# Nanobody variants against a DUF4304 domain-containing protein

The target is a DUF4304 domain-containing protein from Micromonospora.

Target sequence: MGDVRATYRAMLRDDIAPALRALGFSSRYSLPDPESWALLGFQSSRFNTSESLTFTVNLCAVSRLVWESRRREQGHLPEKPSPRTFYGHFVWSCRLGHVMPVDKDVWWNLDEDAEAKGVASEVVAAISAYGLPSLRERL

Starting nanobody, numbered sequentially along the chain: EVQLVESGGGLVQPGRSLTLSCAASGFDFSIAEMGWYRQAPGKQRELVAAINNSVTYYADSVKGRFTISRDNAKNSIYLQMNSLRPEDTALYYCAAPSGWSDLMYWGQGTQVTVSS

Every structure and every binding outcome described here is a computational prediction, not a measurement.

## CDR1 and the start of CDR2

The first mutant carries E33->D in CDR1. The starting binder, which serves as the parent sequence, has no reliable placement on the target, so E33 has no contacts to report. After E33->D, the binder is predicted to bind more loosely. Aspartate keeps the charge on a shorter side chain, but the mutant's placement is also uncertain, and no contact explains the loss.

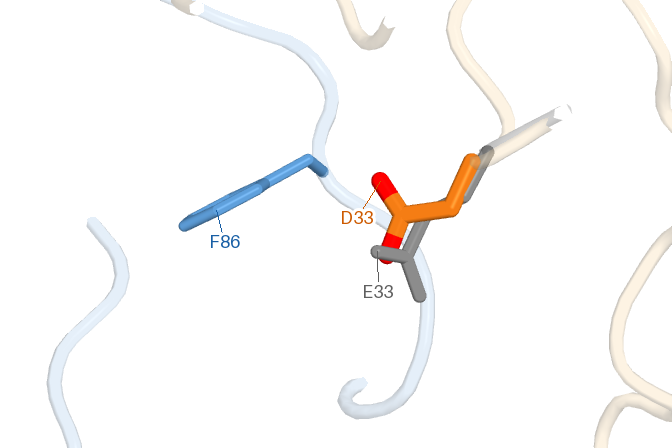
E33->D near target F86, with the old binder laid onto the new pose, the old side chain in gray, the new one in orange and target residues in blue. Throughout, dashed lines are the polar contacts of just the one model drawn; the text counts only contacts that most of the models share.

I31->N swaps a branched hydrophobic residue in CDR1, with no assignable partner, for a polar amide. Incorporating it is expected to leave affinity about the same. The binder still lacks a dependable pose, and the parent sequence keeps I31.

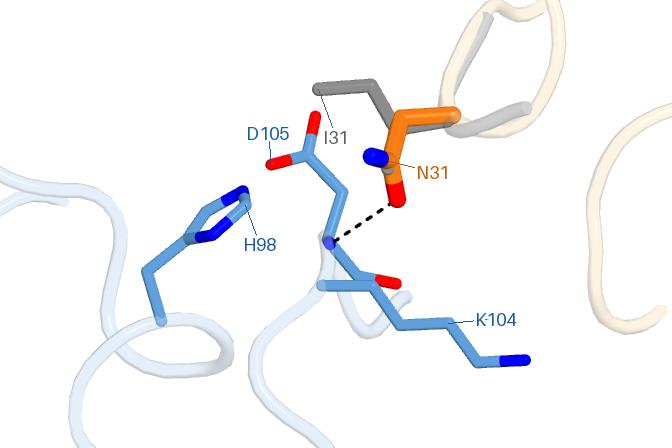
I31->N with target H98, K104 and D105, the old binder laid onto the new pose.

M34->K puts a charge in place of a CDR1 methionine whose target contacts are unknown. This edit is expected to weaken the complex, and it is dropped. The pose remains unresolved. This position usually points into a nanobody's core, so lysine may disturb the fold beneath the loop.

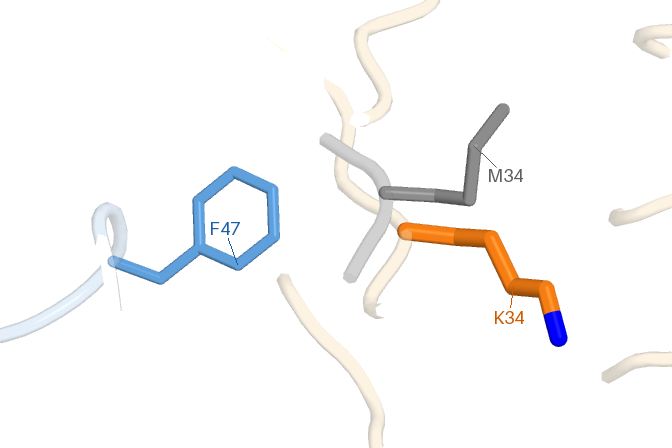
M34->K, shown with target F47.

E33->V replaces the glutamate, still without defined partners, with a short hydrophobic branch. After this edit, the modelled binder likely holds the target more loosely. No trustworthy contacts emerge. Valine and aspartate both lack glutamate's reach, which may be their common drawback.

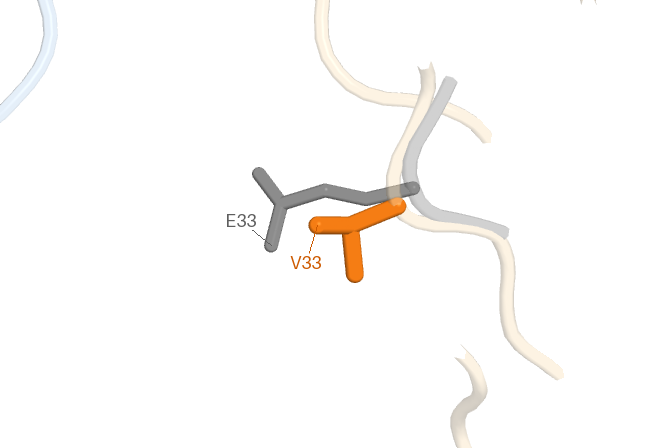
E33->V, with the old binder laid onto the new pose and no target residue close enough to draw.

A50->Y introduces a large ring at the start of CDR2, where the alanine's contacts cannot be read. Incorporating it is predicted to reduce affinity, so A50 stays. The mutant has no settled pose either, which leaves crowding by the ring as only a possible reason.

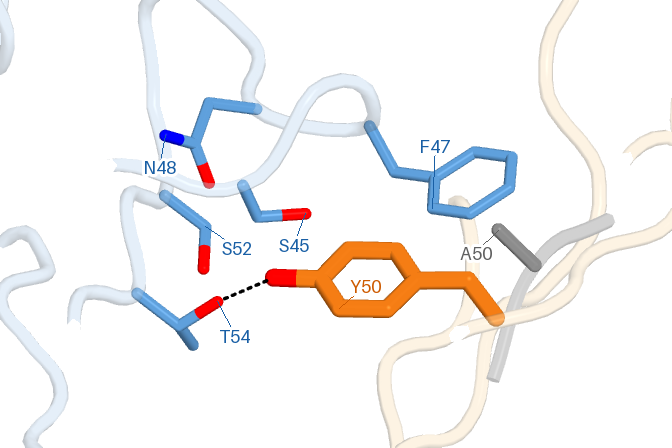
A50->Y among target S45, F47, N48, S52 and T54.

G35->L adds a sizeable hydrophobic side chain at the end of CDR1, where glycine has no established contact. The expected result is a weaker complex, and the edit is discarded. The placement stays uncertain. Leucine may be more than this position has room for.

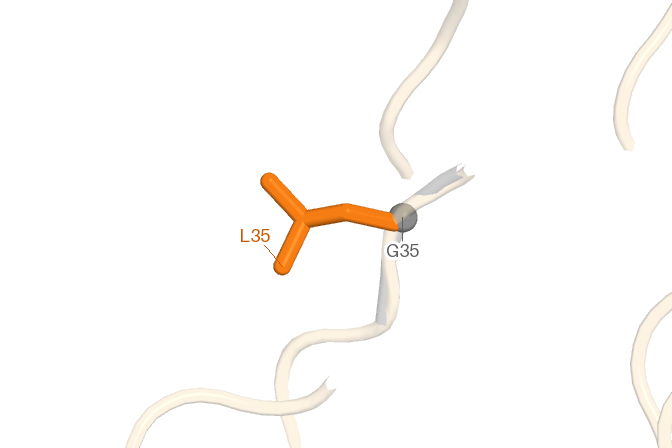
G35->L, with the old binder laid onto the new pose and no target residue within drawing distance.

E33->W exchanges the unplaced glutamate for the largest aromatic side chain. After E33->W, predicted binding is looser, again without a reliable pose. A shorter acid, a small hydrophobe and a large ring all rank below glutamate, suggesting that the position needs both its length and its polar tip.

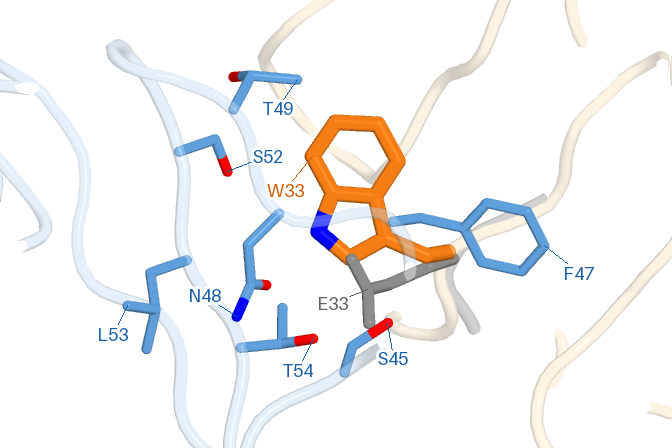
E33->W with target S45, F47, N48, T49 and S52 to T54, the old binder laid onto the new pose.

## CDR3 and the end of CDR1

L103->F makes a CDR3 leucine aromatic; the leucine has no identifiable target partner. Incorporating the edit is computed to make little difference to affinity, and L103 is retained. The pose is still undefined, so contacts cannot say why these hydrophobic residues rank alike.

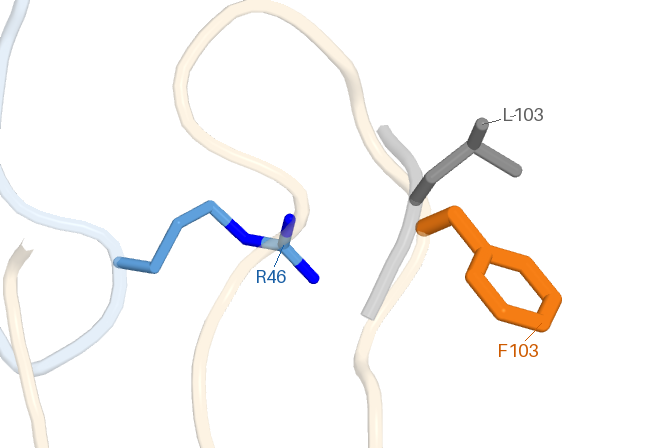
L103->F, shown with target R46.

G35->A adds only a methyl group to the glycine, which has no defined contact in the parent sequence. Note: this edit is expected to strengthen the complex greatly. The binder now takes a well-defined pose, with A35 resting against target F47. The methyl probably fills a small space beside the ring that cannot take leucine, and it may also steady the binder's backbone. This mutant becomes the parent sequence.

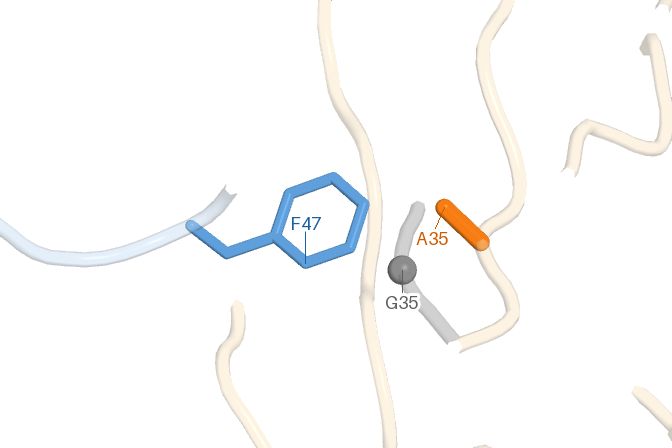
G35->A, shown with target F47.

## CDR2 and the surface around target W107

N53->G removes a side chain that hydrogen-bonds to target D105 and lies against it. After N53->G, the binder is predicted to bind more tightly. G53 only grazes target D105 and W107, but contacts appear elsewhere: binder E33 hydrogen-bonds to target Q43 and leans on target R46, while binder N52 hydrogen-bonds to target S45. Glycine's small size and backbone freedom may let the neighbouring residues seat better, outweighing the lost bond. The edit joins G35->A in the parent sequence.

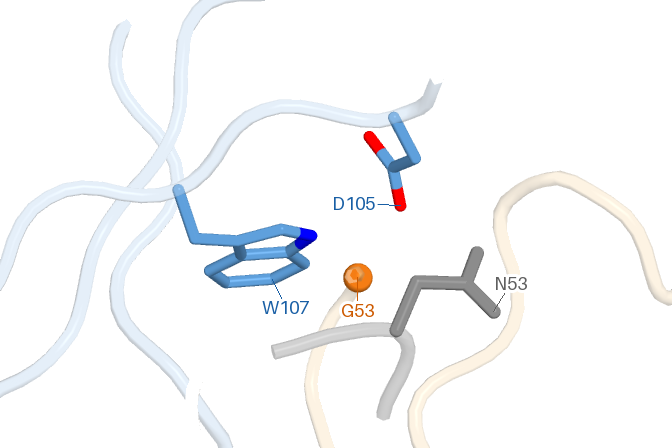
N53->G with target D105 and W107.

N52->S shortens the asparagine that bonds to target S45 and sits against target T54 and W107. Incorporating it is expected to reduce affinity. The serine keeps only the W107 contact, and binder E33 loses both its bond to target Q43 and its packing against target R46. Serine seems too short to bridge this surface, and the effect appears to spread to CDR1.

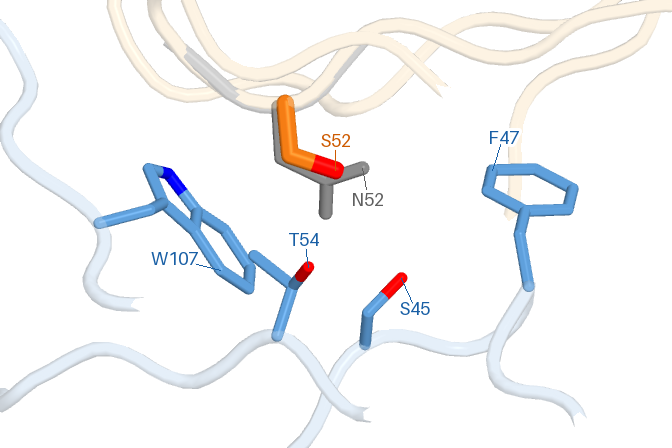
N52->S with target S45, F47, T54 and W107.

N52->F replaces the same amide, with its contacts to target S45, T54 and W107, by a nonpolar ring. This edit is expected to weaken the complex severely. The binder no longer has a reliable placement. Phenylalanine cannot supply the side-chain hydrogen bond and is probably too bulky, even with an aromatic target residue nearby.

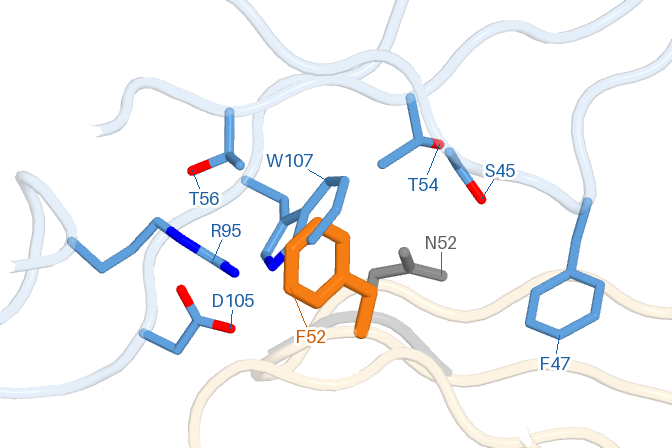
N52->F laid onto the parent's pose, with target S45, F47, T54, T56, R95, D105 and W107.

N52->D keeps the shape of the residue that meets target S45, T54 and W107, but turns its amide into a carboxylate. After N52->D, predicted binding is far looser, and the pose again becomes uncertain. Aspartate loses the amide's hydrogen-bond donor and brings a negative charge near target D105 and binder E33, either of which could be costly. Together, these mutants suggest a need for a neutral polar group of asparagine's size, and N52 stays.

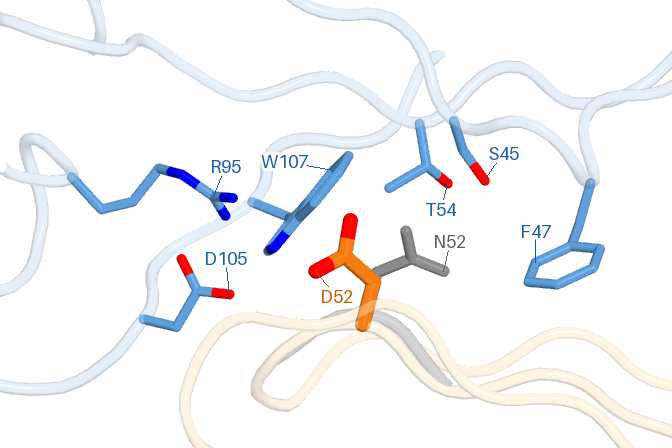
N52->D laid onto the parent's pose, with target S45, F47, T54, R95, D105 and W107.

## CDR3 at target R46 and F47, and CDR2 at target T54

P97->L edits a CDR3 proline that lies against target R46 and F47. Incorporating it is predicted to leave affinity roughly unchanged. L97 touches R46 but not F47, and binder W100 gains contact with target R84 and S93. Meanwhile, target R46 loses its packing with binder E33 and its hydrogen bond to the backbone of binder S101. The gains and losses plausibly cancel, and the edit is not carried forward.

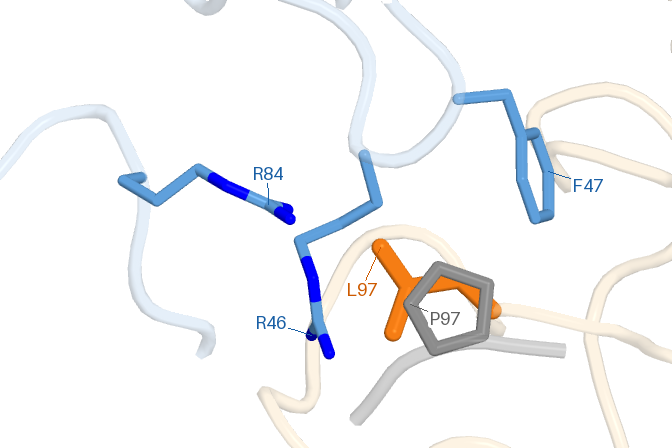
P97->L with target R46, F47 and R84.

V55->T puts a hydroxyl in place of a methyl on the CDR2 valine that touches target T54 and W107. Note: this edit is expected to weaken the complex. T55 keeps the contact with target T54 but loses W107, and binder N52 no longer rests against target T54. Since the two side chains are nearly the same shape, the likely cause is added polarity beside the tryptophan ring. V55 is retained.

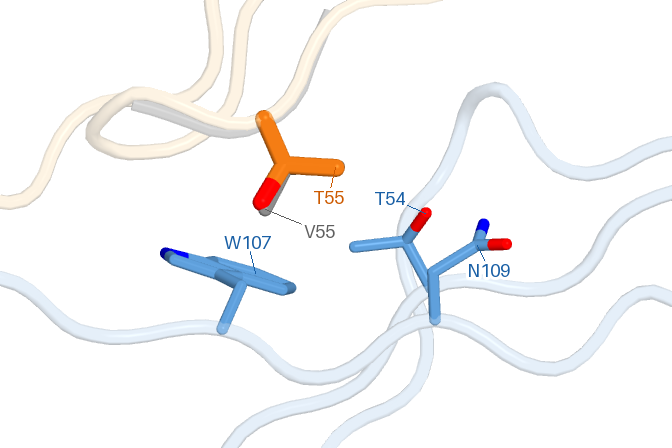
V55->T with target T54, W107 and N109.

M104->Y replaces a flexible CDR3 methionine that sits against target F47. After M104->Y, the binder is predicted to bind much more loosely, so M104 stays. Yet Y104 still touches F47, adds contact with target R46 and hydrogen-bonds to that residue's backbone. These contacts do not explain the loss, although a rigid ring may be harder to accommodate than methionine.

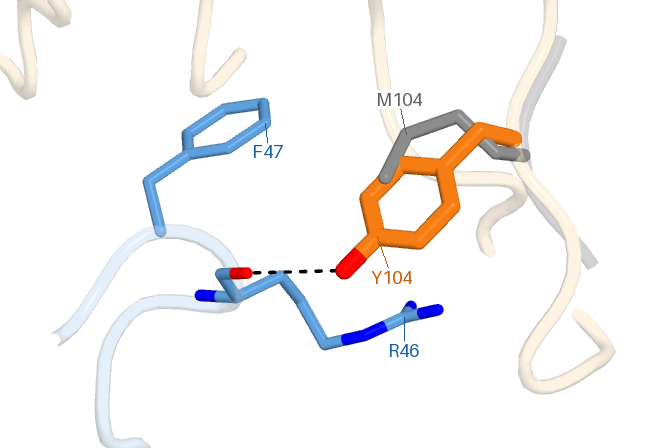
M104->Y with target R46 and F47.

P97->A trades the proline ring, in contact with target R46 and F47, for a methyl group. Incorporating it is predicted to boost affinity. A97 touches only R46, and the bond from the binder's S101 backbone to R46 is lost. In exchange, binder A95 reaches target F47, binder W100 reaches target S93, and binder M104 reaches target R46. Leucine also removes the proline ring without a net benefit, so alanine's small size is probably what lets its neighbours close in. The edit is kept.

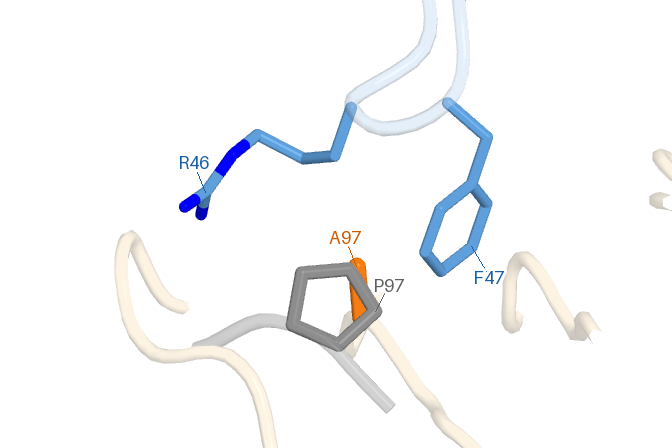
P97->A with target R46 and F47.

## The whole interface

The best design in the series carries G35->A + N53->G + P97->A. It ranks far above the starting sequence in predicted binding, and its interface is modelled with confidence.

Final sequence: EVQLVESGGGLVQPGRSLTLSCAASGFDFSIAEMAWYRQAPGKQRELVAAINGSVTYYADSVKGRFTISRDNAKNSIYLQMNSLRPEDTALYYCAAASGWSDLMYWGQGTQVTVSS

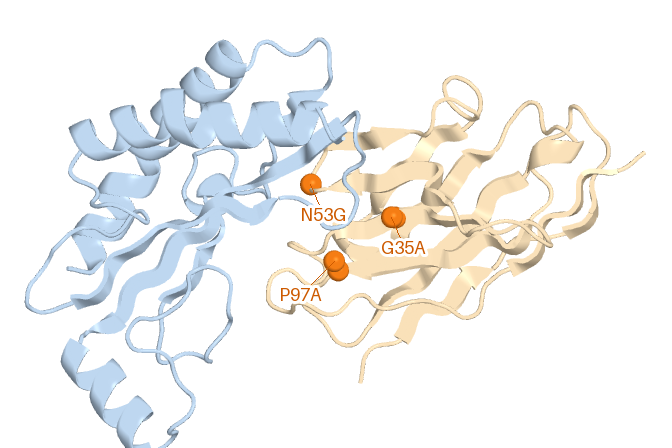
The whole final complex, with the target in pale blue, the binder in pale orange and the side chains that differ from the start as orange spheres.

The predictions favor a binder that encloses target F47 in a hydrophobic pocket, here formed by A35, A50, A95 and M104 together with framework Y37 and L47. Fit appears to matter more than bulk. Alanine is preferred at binder position 35 over both glycine and leucine, and tyrosine is best avoided at 50 and especially at 104. Beside target R46, alanine at binder position 97 ranks above proline or leucine.

The favored polar residues are binder E33 and N52. In the final model, E33 hydrogen-bonds to target Q43, S45 and the backbone of R46. That fits a need for a long, polar side chain, although its replacements were compared only before the pose was defined. N52 also bonds to target S45 and does best as a neutral amide: serine is predicted to cost affinity, and aspartate or phenylalanine much more. Nearby, the predictions favor glycine at binder position 53 and nonpolar valine over threonine at 55, against target W107.

Binder I31 meets target R95, Y57 meets target T49 and S52, W100 lies against target R84, F86 and S93, and the D102 backbone bonds to target R46, but these mutants do not establish the best residues there. Overall, the predictions favor small side chains that let the binder settle around target R46 and F47 while keeping the hydrogen bonds of its own E33 and N52.